Design review of a minibinder against a YbhB/YbcL family protein

The target was a YbhB/YbcL family Raf kinase inhibitor-like protein from a Gemmatimonadota bacterium.

Target sequence: MLVKQIFSVWAASSLVLLAVPGTTVAAQVAELTVSSSAFADGEAIPLRNSAYGDNLSPELSWSGAPEGTEAFTLVLTDSDVPMPNGFVHWVIYNIPGTATGLPENIPSDTPVLTGSAAIAGTTQGVMGMRNPGYFGPRPPAGAGVHHYVFSLYALDTDLELAAGLAREAVMLAIEGHIIGEGQVTGIFESER

Starting binder sequence: MSREDREVERYIREFFREILEFVRETYAGESPEELAELERGVRENEEEYLREHYRIVRRRARRR

All structures and binding outcomes here were computed, and none was measured.

Predicted binding strength for the first candidate, V8S+V23I, was level with the starting design. Both mutations lay in the binder's first helix, where position 8 still met target P82 and position 23 still met target M129. These contacts seemed to tolerate modest changes in size or polarity. The starting design remained the running best.

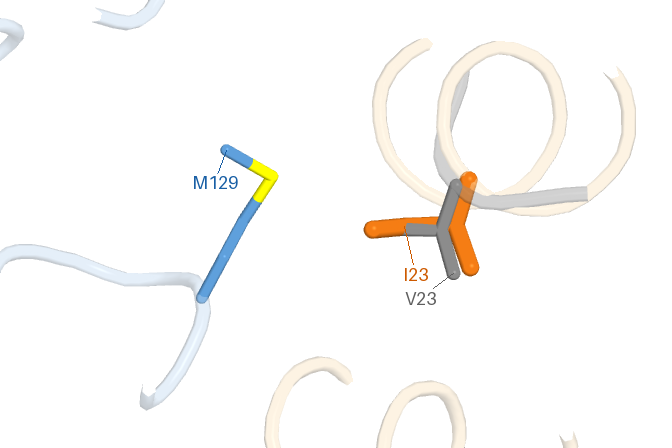
V23I beside target M129, with the old side chain in gray, the new one in orange and target residues in blue. Only one of the repeated predictions is pictured each time, with dashes for its possible hydrogen bonds; the text follows the consensus of the predictions, so the two can differ.

With F15E+E25R present, the binder's predicted hold loosened sharply, and the pair was dropped. F15 had rested against target V81 and F87, and E25 had formed a salt bridge with target R138. The candidate could not be placed reliably, leaving its contacts unknown. Either a charge against hydrophobic residues or repulsion from the arginine could have been responsible.

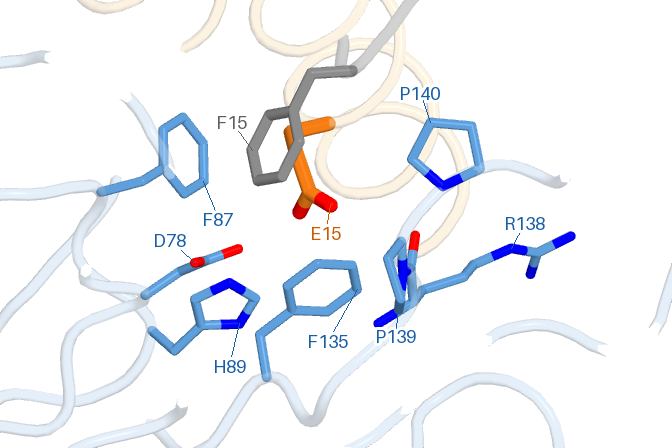
F15E among target residues including D78, F87 and P140.

In this binder, I12V+F22I greatly reduced predicted binding and was not kept. I12 had only grazed target M83, whereas the F22 ring had lain against target A51, N55, F135 and R138. No dependable binding arrangement emerged. Losing that broad aromatic surface was the likelier cause, although neither mutation was tested alone.

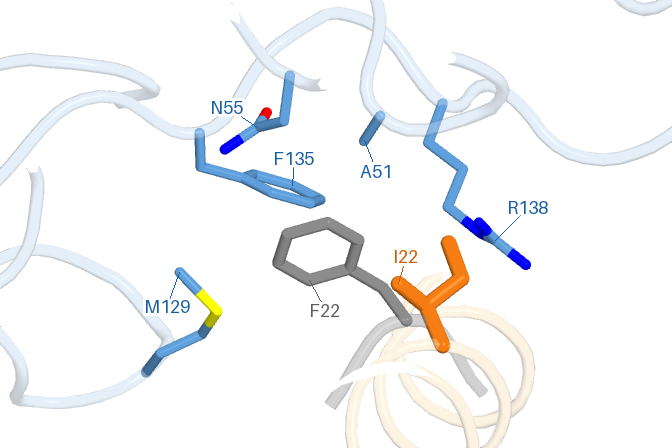
F22I, laid onto the earlier design's pose, near target A51, N55, F135 and R138.

Grafting V8I+I12L onto the running best improved its modelled grip, and this candidate took its place. I8 kept the contact with target P82, while L12 settled against target M83, which isoleucine had hardly reached. A better hydrophobic fit along this loop plausibly explained the gain, though the credit belonged to the pair.

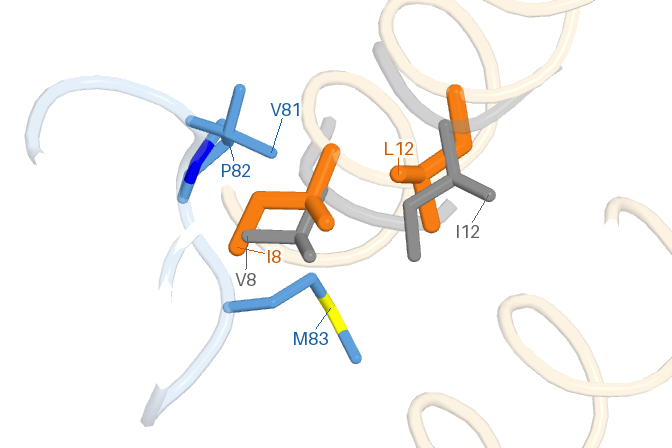
V8I+I12L beside target V81, P82 and M83.

The Y11L+L12I candidate was predicted to bind far worse and was set aside. Binder Y11 had spanned target V81, P82, P140 and H146, but leucine reached only P82. Position 12, back to its original isoleucine, still met target M83. The size of the loss therefore pointed mainly to the missing tyrosine ring.

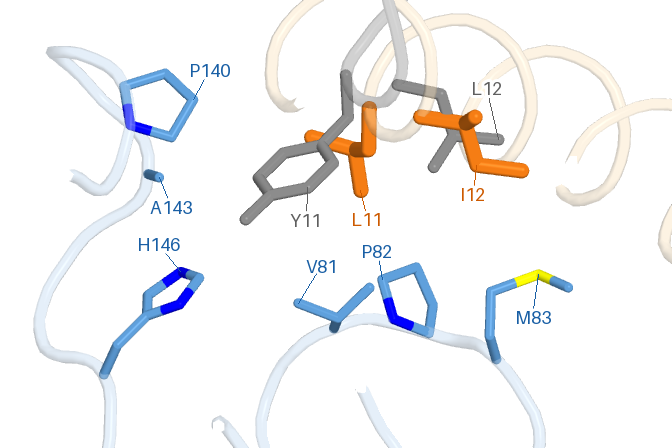
Y11L+L12I near target V81, P82, M83, P140 and H146.

The main finding for E18F+E21F was a much weaker predicted interaction, so it went no further. Both glutamates had formed salt bridges with target R138. E18 had also made a backbone hydrogen bond with that residue and lain against target Y52 and P140. The model could not settle the candidate's position, probably because phenylalanines could not replace the charge pairing.

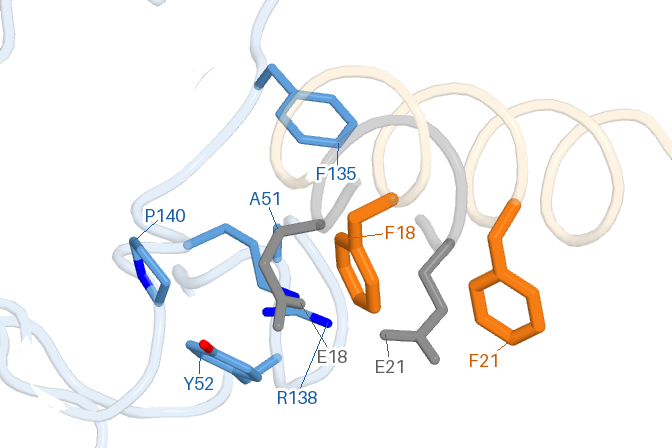
E18F+E21F near target Y52, R138 and P140.

Computed binding strength for G41Q+E52Y, in the second helix, was about level with the running best, which stayed. Glycine had scarcely met the target, whereas Q41 contacted target M129 and hydrogen-bonded to the R130 backbone. Y52 on the binder added target P84 to the existing M83 contact. Losses elsewhere may have offset this: I19 left target M129, H53 left target M83, and Y49 lost its hydrogen bond to the target G86 backbone.

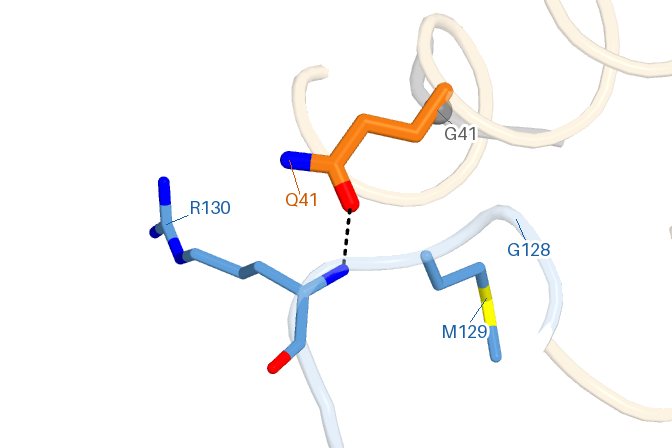
G41Q beside target G128, M129 and R130.

Once F15H+V23T was present, the predicted hold tightened, making this the running best. H15 kept the contact with target F87 but gave up V81, and T23 only brushed target M129, against which valine had rested. Both side chains became more polar and touched less, so the contacts did not explain the gain.

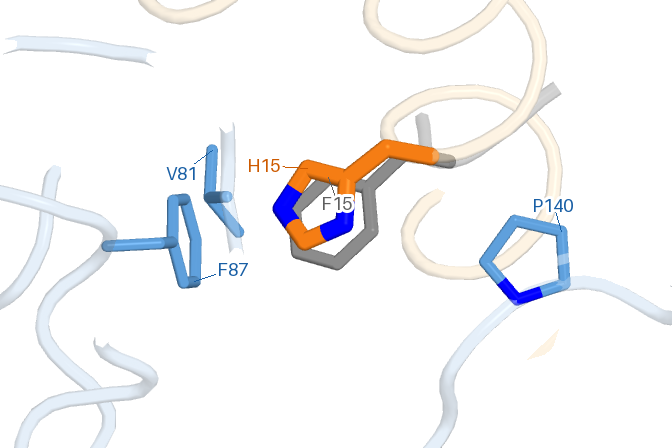
F15H near target V81, F87 and P140.

On that background, L38A+R40Y reduced predicted binding and was rejected. Position 38 only skimmed target N131 before and after. R40 had sat near the like-charged target R130, while Y40 lay against target M129. Any relief from repulsion may have been outweighed by Y11 losing target A143 and E18 losing target Y52.

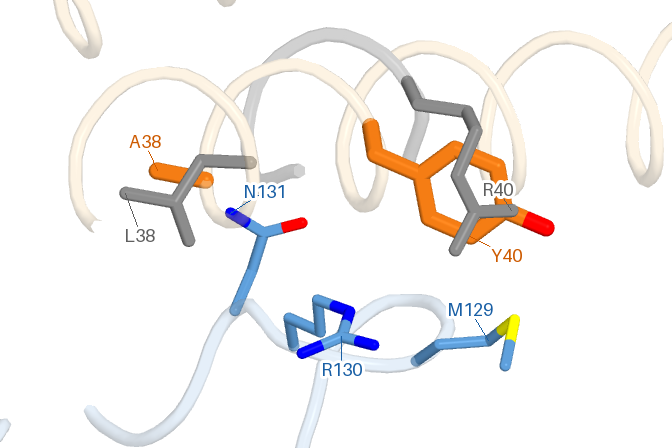
L38A+R40Y near target M129, R130 and N131.

Adding R40Y+H53F to the running best loosened its modelled grip, and this pair was also discarded. Here Y40 lay against target R130, replacing the like-charge encounter, and F53 met target M83 as histidine had. These contacts offered no clear reason for the decline.

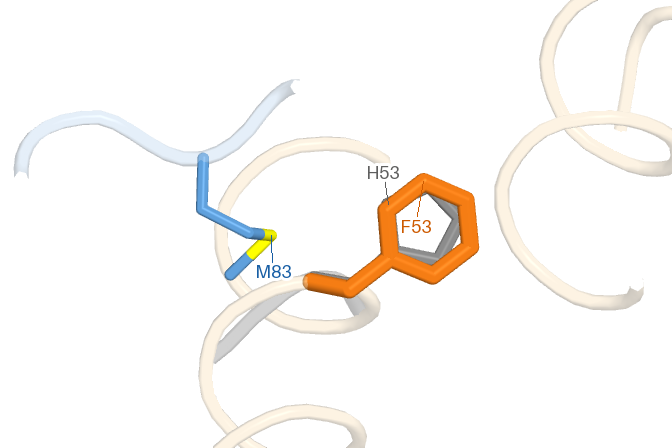
H53F beside target M83.

The E4R+R40E candidate was expected to bind about as well as the running best and did not replace it. Position 4 had no lasting target contact with either residue. E40 removed the positive charge near target R130 but made only slight contact with it, perhaps too little for opposite charges to help.

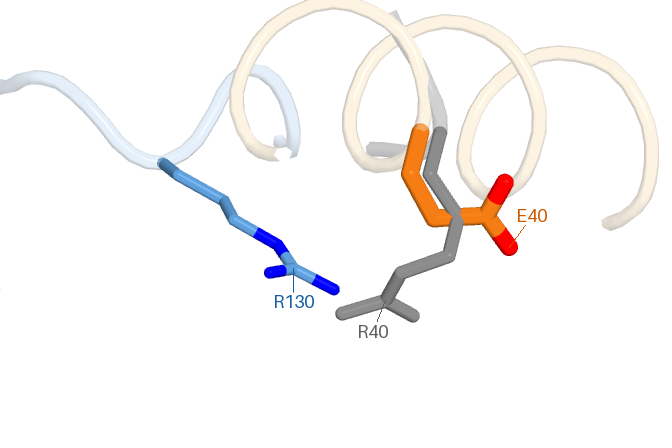
R40E near target R130.

Notably, E25R+E44R left the predicted interaction essentially alone, and the running best stood. R25 turned a salt bridge with target R138 into a like-charge approach, and R44 abandoned a salt bridge with target R130. Both bridges thus appeared dispensable. In hindsight, this made F15E the stronger suspect in F15E+E25R, although the backgrounds differed.

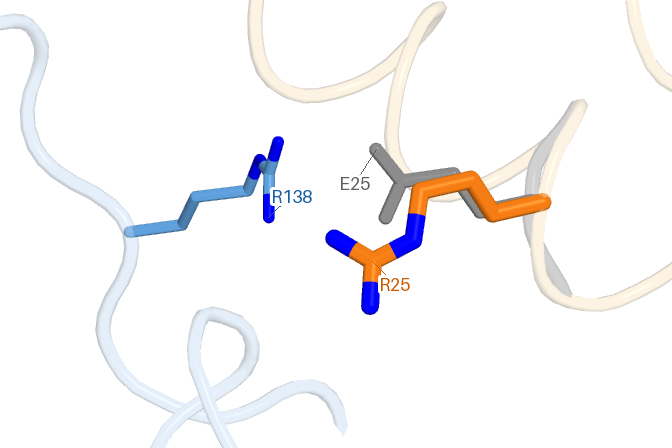
E25R near target R138.

Predicted binding strength for V42H+Y49I was lower than for the running best, so neither was kept. H42 turned a faint contact with target M129 into a fuller one and hydrogen-bonded to target N131. I49 retained target M83 but lost the tyrosine's contact with F87 and hydrogen bond to the G86 backbone. The first helix also traded contacts, with F16 moving from target F87 to M129 and E18 losing target Y52. Removing the tyrosine may have unsettled the interface.

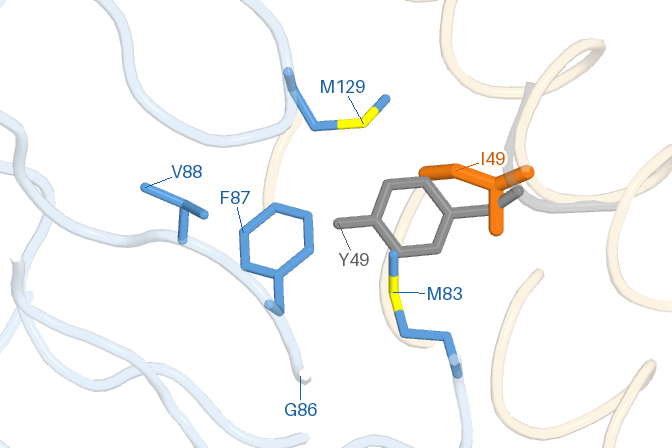
Y49I near target M83, G86, F87, V88 and M129.

With H15Y+I19R in place, the modelled hold stayed about the same, leaving the running best unchanged. Y15 reached beyond target F87 to V81, P139 and P140, and hydrogen-bonded to target D78 and H89. R19 kept target F135 but exchanged F87 and M129 for hydrogen bonds to N131 and the M127 backbone. The cost of shedding water from these polar groups, along with lost contacts such as Y11 with target P140, may have cancelled the gains.

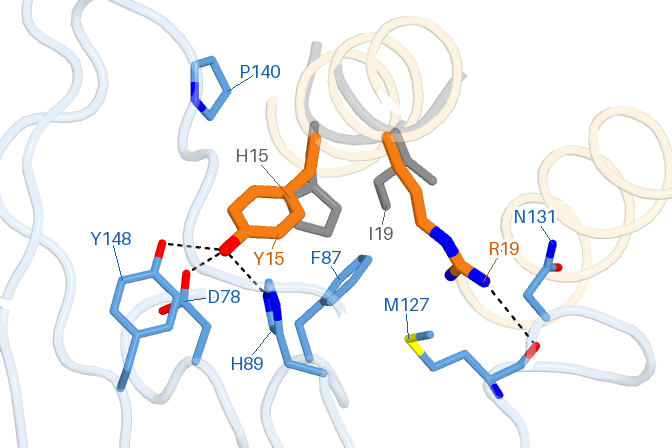
H15Y+I19R among target D78, F87, H89, M127 and N131.

In this binder, R40Y+Y54D boosted predicted binding and became the running best. Y40 rested against target R130 in place of a repelling arginine, and E44 gained contact with target M129, while Y11 lost target A143. Position 54 had no persistent target contact before or after. Tyrosine can stack favorably with arginine, but R40Y had also appeared in two weaker candidates, so it could not take the credit alone, and the contacts did not explain any role for Y54D.

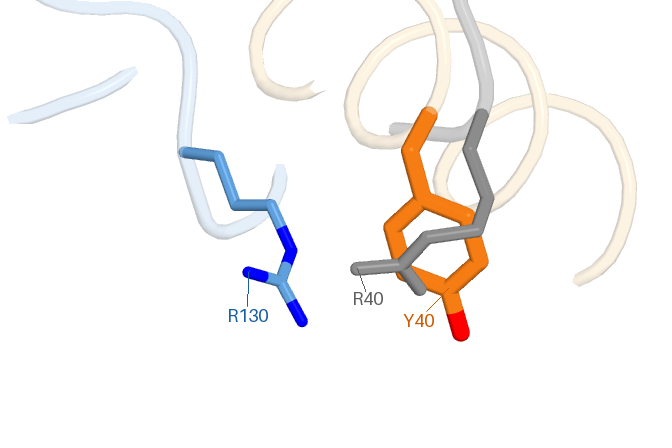
R40Y beside target R130.

That candidate was the best overall. It carried V8I, I12L, F15H, V23T, R40Y and Y54D, had a confidently modelled interface, and was predicted to bind far better than the starting design.

Final binder sequence: MSREDREIERYLREHFREILEFTRETYAGESPEELAELEYGVRENEEEYLREHDRIVRRRARRR

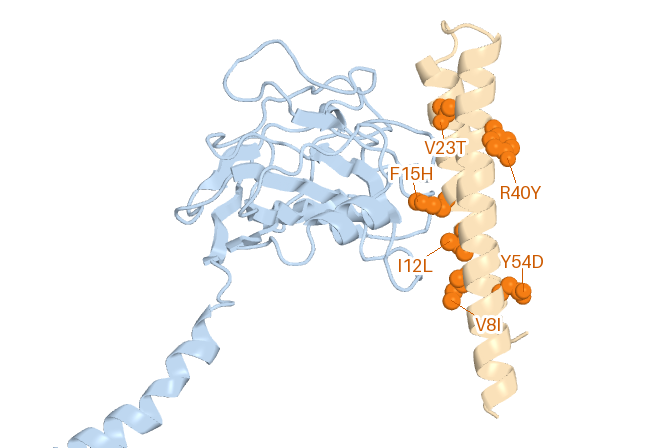
The final complex, with the target in pale blue, the binder in pale orange and side chains that differ from the start as orange spheres.

Although mutations were only tested in pairs, the predictions favored keeping large aromatics at three binder positions: Y11 against target V81, P82, P140 and H146; F22 against target A51, N55, F135 and R138; and Y49 against target M83 and F87, with its hydrogen bond to the G86 backbone. They also favored acidic E18 and E21 facing target R138, and hydrophobic I8 and L12 along target P82 and M83. Position 15, beside target F87, accepted phenylalanine, histidine or tyrosine, while Y40 beside target R130 was favored only together with D54.

The changes to avoid, by these predictions, were smaller aliphatic residues at 11, 22 or 49, replacing both glutamates at 18 and 21 with hydrophobic residues, and probably an acid at 15. The salt bridges from positions 25 and 44 seemed optional, and extra hydrogen bonds brought no predicted gain when established contacts were lost alongside them.